The target was the SRCR domain-containing protein from Holothuria leucospilota.

Target sequence: MLSRYTGDGIQGIRIADGLSNSSGRVEVLVFGEWGTLCDDSWDLLDAMVVCKQLGYQTALTGPREAYFGRGTGLIWMDNVQCRGNEVSLSECSQPPLGEHDCDHSKDAGVVCGGKNIHPRLAESNRNYRYFGNLDIKV

Starting minibinder sequence: QNMSKREEKLKELQERFKDNPKLKIKFDDKGLVLIMTEGGEKIPIPVDDDRKQFELMLENIEALQ

Here is the predicted structure of the unmutated complex.
Amino acid sequence: MLSRYTGDGIQGIRIADGLSNSSGRVEVLVFGEWGTLCDDSWDLLDAMVVCKQLGYQTALTGPREAYFGRGTGLIWMDNVQCRGNEVSLSECSQPPLGEHDCDHSKDAGVVCGGKNIHPRLAESNRNYRYFGNLDIKV
Amino acid sequence: QNMSKREEKLKELQERFKDNPKLKIKFDDKGLVLIMTEGGEKIPIPVDDDRKQFELMLENIEALQ
Repeated sequence: MLSRYTGDGIQGIRIADGLSNSSGRVEVLVFGEWGTLCDDSWDLLDAMVVCKQLGYQTALTGPREAYFGRGTGLIWMDNVQCRGNEVSLSECSQPPLGEHDCDHSKDAGVVCGGKNIHPRLAESNRNYRYFGNLDIKV
Repeated sequence: QNMSKREEKLKELQERFKDNPKLKIKFDDKGLVLIMTEGGEKIPIPVDDDRKQFELMLENIEALQ
């Protein structure tokens, strides 16, 4: 089964360009390059997985159509279909990384809610980092 | 139509959160938005998501109170 290898290709996650440290465009690190997610099938359940992975209690909404502005570079993910209880975005149902028919006018975002309960993530490997606004909020 | 859906969601948000001083409800050119008074964070409300998604969003917002 090759889907586990493609799921393991996500090396980091962050949000950018929000009003606060708890909102923004979702970006993932794949093959050493940050890229965005397309908003096809993007919904609250997907946003909840991202926000919880970043250490927030939940998501309040998952804005579409580049609500937080267009990113640059590659679009790494499309048609993400989380159940909402996955521990990481890499475990959600999705096509292979880098497969999409989008442009950056469809970059997906999140508005996370609750206090970040993981203000600093433990990192056991430089290539597997979870980034958010954890250190900046302090 | 979209106008009617927005008006229905506005009414539900008003009924659910009318006495909550931490939230403002707006309907502007970009659509229906909840604004958190602490920090000013905007929560755009999708008008086209299904009913279950809308109810879950409301539950998530209330759980933070």

All structures and binding effects described here were predicted by computation, and none was measured.

The first step introduced G39Q and M57W into the binder, and predicted affinity was much lower. Loop position 39 made no steady contact before or after. In helix 2, M57 had only grazed target L44 and L60, whereas the tryptophan packed against L60 and hydrogen-bonded to its backbone. Binder I61 also reached target L60, while binder E41 left target V111. These contacts, mostly gains, did not explain the drop, and the starting sequence remained the working design.

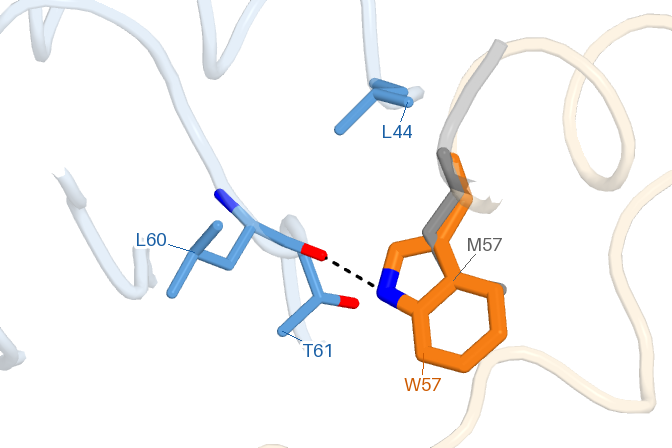
M57W near target L44, L60 and T61, with the old side chain in gray, the new one in orange and target residues in blue. Dashes in these pictures mark polar contacts in a single prediction; a bond that most other predictions lack is treated as absent in the text.

Q53Y and M57R, both in helix 2, were predicted to destabilize the complex greatly. The tyrosine lay against target D43, L44 and L45 but lacked the glutamine's hydrogen bond to the L44 backbone. The arginine hydrogen-bonded to target T61 and the L60 backbone. Elsewhere, binder D49 lost its salt bridge to target R64, and binder L64 left target Q57. Accommodating two larger side chains may have displaced contacts at both ends of the helix.

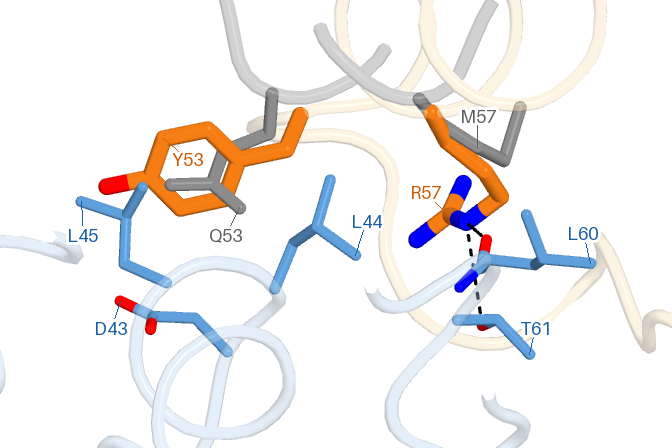
Q53Y and M57R with target D43, L44, L45, L60 and T61.

With M57P and L64A, predicted affinity was far lower, and the binder could not be placed reliably on the target. Proline lacks the backbone NH that a helix needs for hydrogen bonding, and alanine was probably too short to replace L64 against target Q57, L60, G113 and G114. Either mutation could have been responsible.

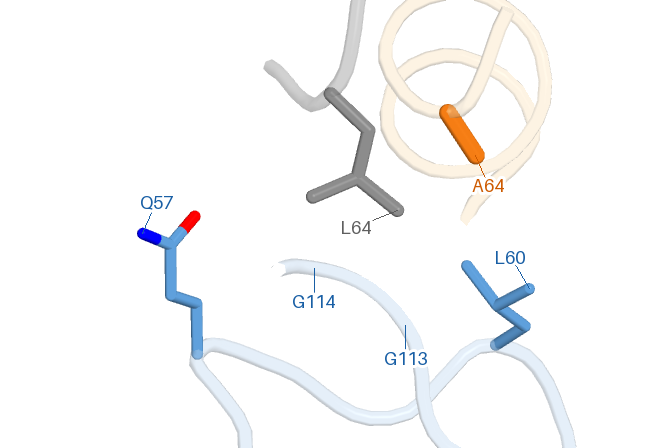
L64A beside target Q57, L60, G113 and G114.

The next step put E41K and I43F into strand 3 and gave much lower predicted affinity. E41 had hydrogen-bonded to target S20 and S23 and rested on V111; the oppositely charged lysine found no steady partner. Phenylalanine met target V111 instead of the isoleucine's partners, L60 and T61. Binder P44 also lost its packing against target T61, and the binder's D49 salt bridge disappeared, suggesting that the strand sat differently.

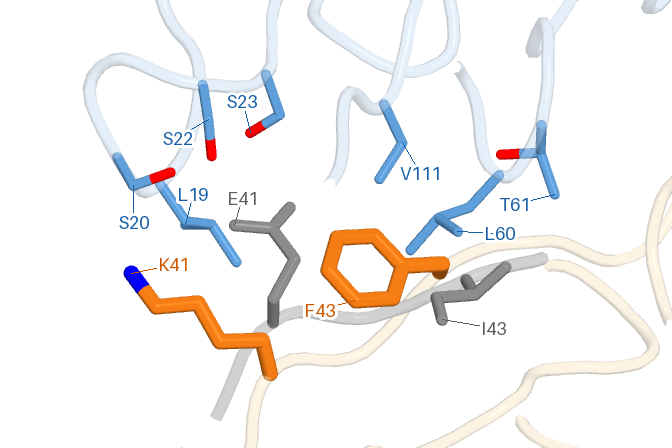
E41K and I43F among target S20, S23, L60, T61 and V111.

F27L and K42R were predicted to stabilize the complex, and both entered the working design. Position 27, in strand 1, had no steady target contact, and R42, in strand 3, only brushed target L19 and V111. The clearer changes lay elsewhere: binder L32 packed against target Y67, binder Q53 hydrogen-bonded to target D43, and binder I61 met target L60. Binder E41 lost its contacts, which therefore seemed dispensable. The binder may have settled into a better position, although neither mutation could be credited alone.

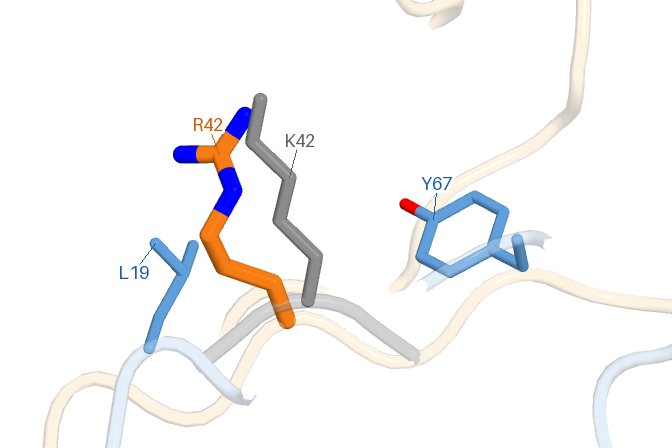
K42R near target L19 and Y67.

Predicted affinity fell sharply when R42F and Q53F were added to this working design. F42 packed against target L19. F53 covered target D43, L44 and L45, but its ring could not reproduce the glutamine's hydrogen bonds. The newly acquired contacts of binder L32 and I61 vanished, so the rings may have gained local packing at the expense of the wider fit.

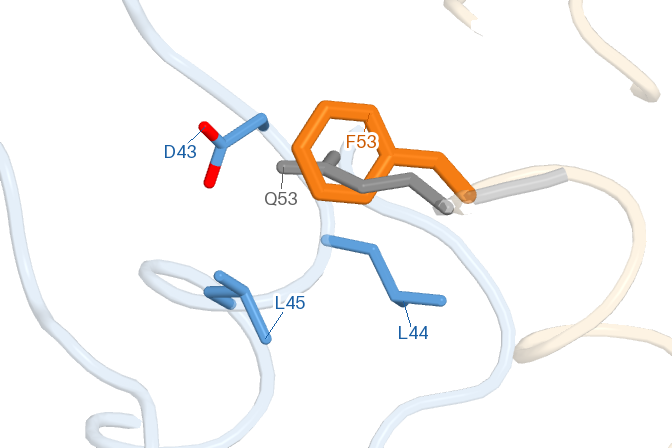
Q53F alongside target D43, L44 and L45.

L32M with M57S left predicted affinity about the same, and the pair was not kept. In strand 2, methionine preserved the hydrophobic contact with target Y67. The serine hydrogen-bonded to the backbone of target L60, while strand 3 traded some packing contacts for others. Tryptophan and arginine had bonded to that same backbone in much poorer variants, hinting that size mattered more at position 57 than this bond did.

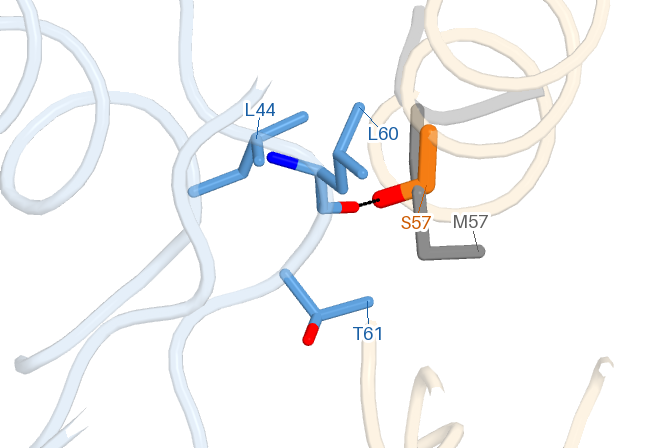
M57S with target L44, L60 and T61.

The combination of L34I and P44V lowered predicted affinity. Position 34, in strand 2, lost its faint contact with target Y67. In strand 3, valine kept the proline's backbone hydrogen bond to target T61 and its packing with P63 and Y67, but no longer packed against T61. Binder E41 regained its original contacts, while binder I61 left target L60. Proline's compact, rigid ring may have suited this surface better than a branched side chain.

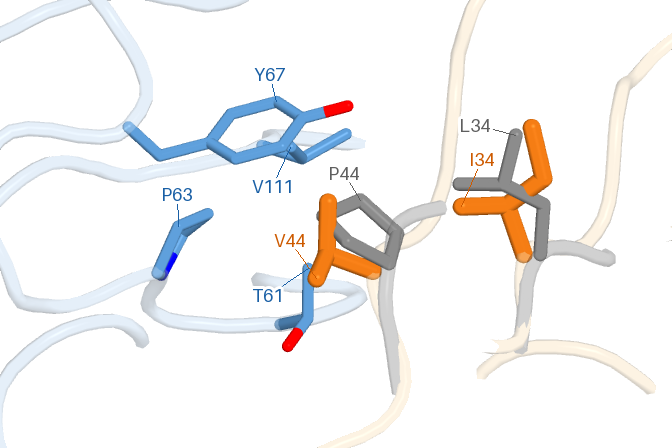
P44V and L34I near target T61, P63, Y67 and V111.

In helix 2, L56I and N60Q were predicted to destabilize the complex. Leucine had touched both L44 and M48 on the target's helix, whereas isoleucine, which branches closer to the backbone, reached only L44. Glutamine retained the asparagine's hydrogen bonds to target T58 and the A59 backbone. The missing M48 contact was thus a plausible cause, though the longer glutamine might also have carried a cost.

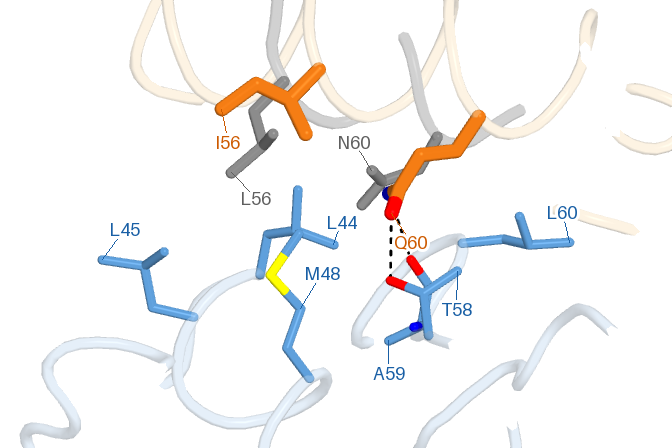
N60Q and L56I with target L44, M48, T58 and A59.

L56F and M57Y gave far lower predicted affinity, with no dependable model of the bound state. L56 had fitted against target L44 and M48, and M57 had lightly touched target L44, L60 and T61. Adjacent aromatic rings may have been too bulky for this space, but there were no reliable new contacts to confirm it.

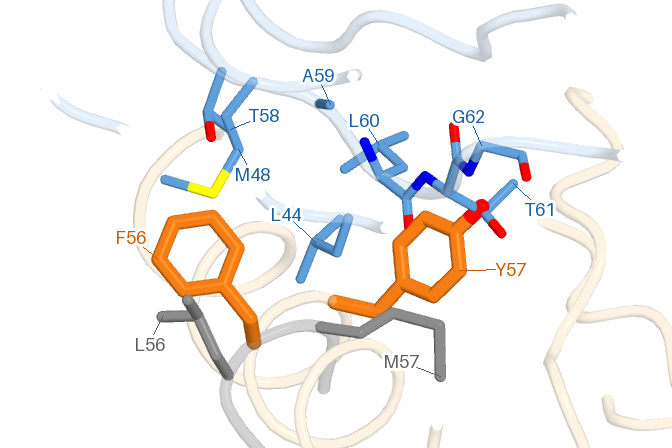
L56F and M57Y overlaid on the earlier design's pose, near target L44, M48, L60 and T61.

Pairing L34I with N60R was predicted to destabilize the complex substantially. Position 34 still skimmed target Y67. Arginine, however, lost the asparagine's hydrogen bonds to target T58 and A59 and made only glancing contact, while binder L56 separated from target M48. A long, charged side chain seemed a poor substitute for an amide here, even though binder L64 gained packing with target L60.

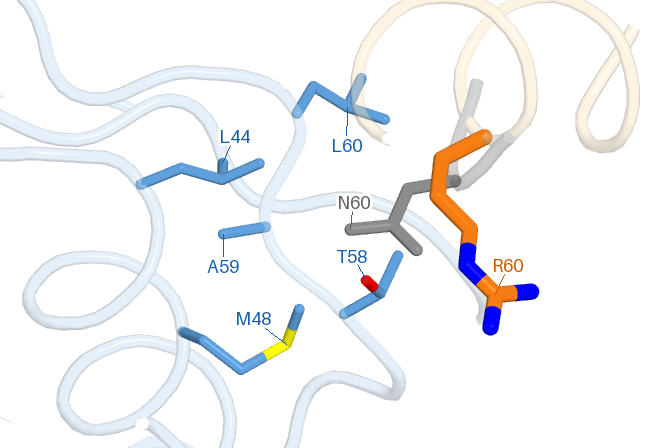
N60R among target M48, T58, A59 and L60.

After Q53K and N60P, predicted affinity was much lower and the binding arrangement was uncertain. The step removed the amides through which helix 2 had hydrogen-bonded to target D43, L44, T58 and A59. Proline may also have distorted the helix, and any attraction between the lysine and target D43 was evidently insufficient.

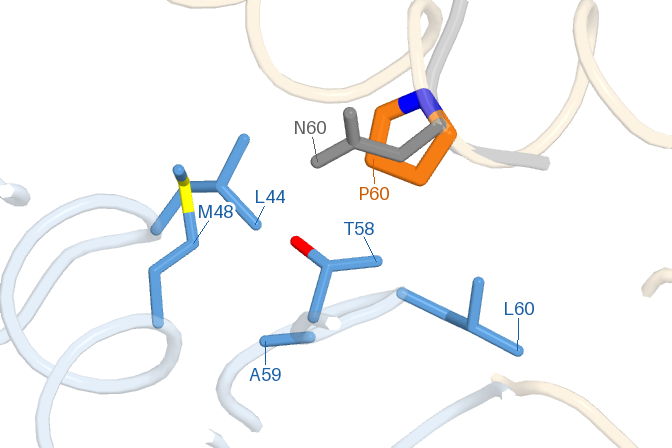
N60P overlaid on the earlier design's pose, beside target T58, A59 and L60.

L56I returned with N60S, and predicted affinity was lower. Isoleucine again missed target M48. The short serine lost the hydrogen bonds to target T58 and A59, and binder I61 came away from target L60. Both L56I variants declined whether or not position 60 kept its bonds, which strengthened the case for leucine at 56 without isolating its effect.

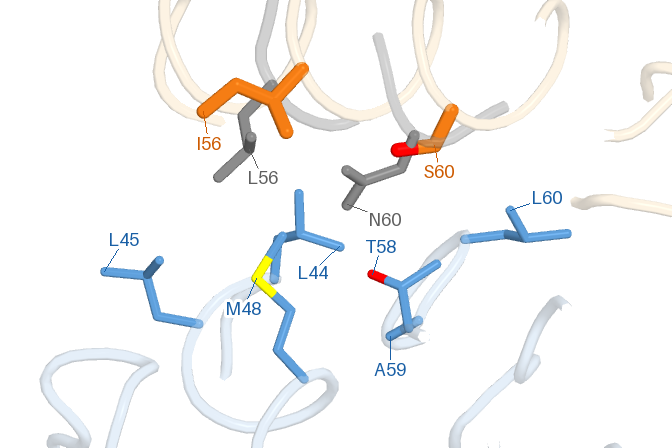
N60S and L56I beside target L44, M48, T58 and A59.

L32E and I43R were predicted to destabilize the complex severely, and no trustworthy binding geometry emerged. L32 had rested against target Y67, and I43 against target L60 and T61. Burying a charge means stripping away its water, a cost that these uncharged patches probably could not repay.

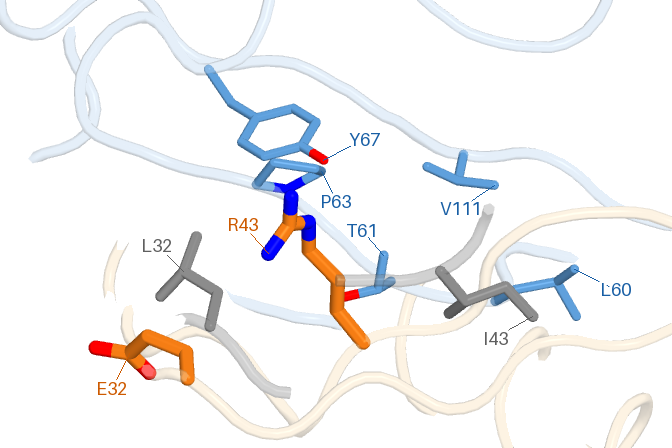
I43R and L32E overlaid on the earlier design's pose, with target L60, T61, P63 and Y67.

With K9L and R42I, predicted affinity was higher, and this variant became the working design. Isoleucine packed against target L19, which arginine had hardly reached. It offered a hydrophobic partner for that leucine, and its beta-branched shape generally suits a strand. Position 9, in helix 1, made no steady contact either way, although an indirect contribution from K9L remained possible.

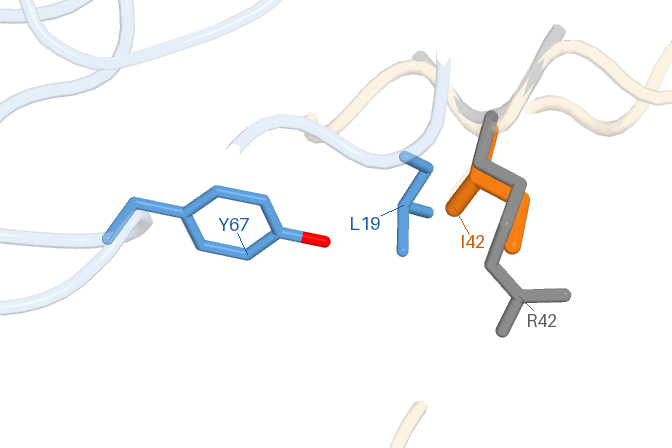
R42I next to target L19 and Y67.

E38D and I42R made predicted affinity much lower. Loop position 38 had no steady target contact with either acid. Restoring arginine removed the packing against target L19, and binder L32, Q53 and I61 lost their packing with target Y67, L45 and L60, respectively. New contacts from binder L64 did not compensate. The reversal supported a role for I42, though E38D could have shared the blame.

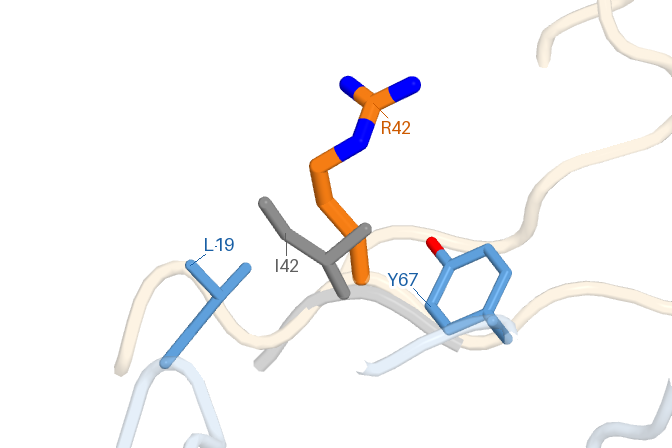
I42R with target L19 and Y67.

D50S and Q53L left predicted affinity essentially unchanged and were not carried forward. Neither residue at loop position 50 engaged the target steadily. L53 kept the packing against target D43 and L45 while giving up the glutamine's hydrogen bonds. Those bonds therefore appeared replaceable, and the earlier aromatic residues at 53 may have suffered more from their bulk than from lost bonding.

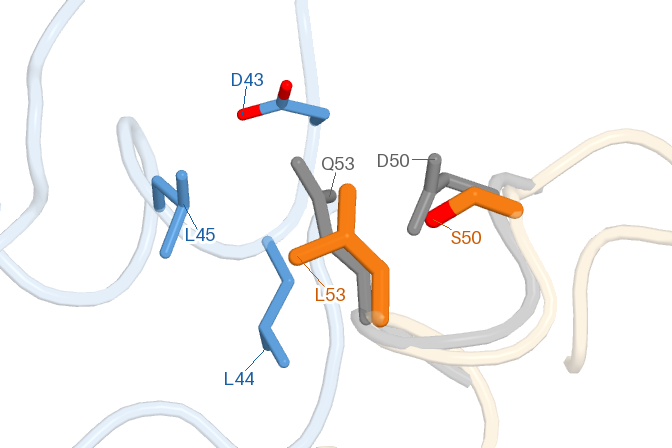
Q53L and D50S near target D43, L44 and L45.

The best design overall carried K9L, F27L and K42I relative to the start. Its predicted affinity was much higher than that of the starting design, and its interface was modelled with confidence.

Final minibinder sequence: QNMSKREELLKELQERFKDNPKLKIKLDDKGLVLIMTEGGEIIPIPVDDDRKQFELMLENIEALQ

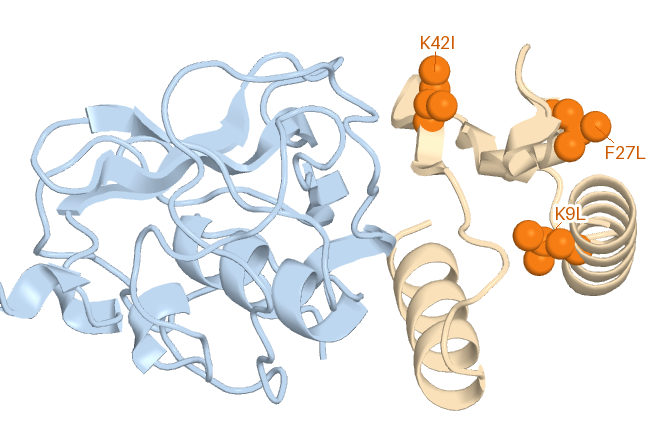
The whole final complex, with the target in pale blue, the binder in pale orange and side chains that differ from the start as orange spheres.

The predictions favored a binder with nonaromatic, hydrophobic side chains on its contacting strands: L32 against target Y67, I42 against target L19, and I43 against target L60 and T61. Binder P44 combined a backbone hydrogen bond to target T61 with packing against T61, P63 and Y67, and the acidic binder residue D49 paired with target R64.

On helix 2, they favored a medium-sized glutamine or leucine at 53 beside target D43 and L45, leucine at 56 to span target L44 and M48, and asparagine at 60 to hydrogen-bond with target T58 and A59. Position 57 accepted methionine or serine, while hydrophobic I61 and L64 covered target L60 and G113–G114. Because mutations came in pairs, the things to avoid remained inferences: aromatic rings at 43, 53, 56 or 57, charges at 32 or 43, arginine at 57 or 60, and proline within the binding helix.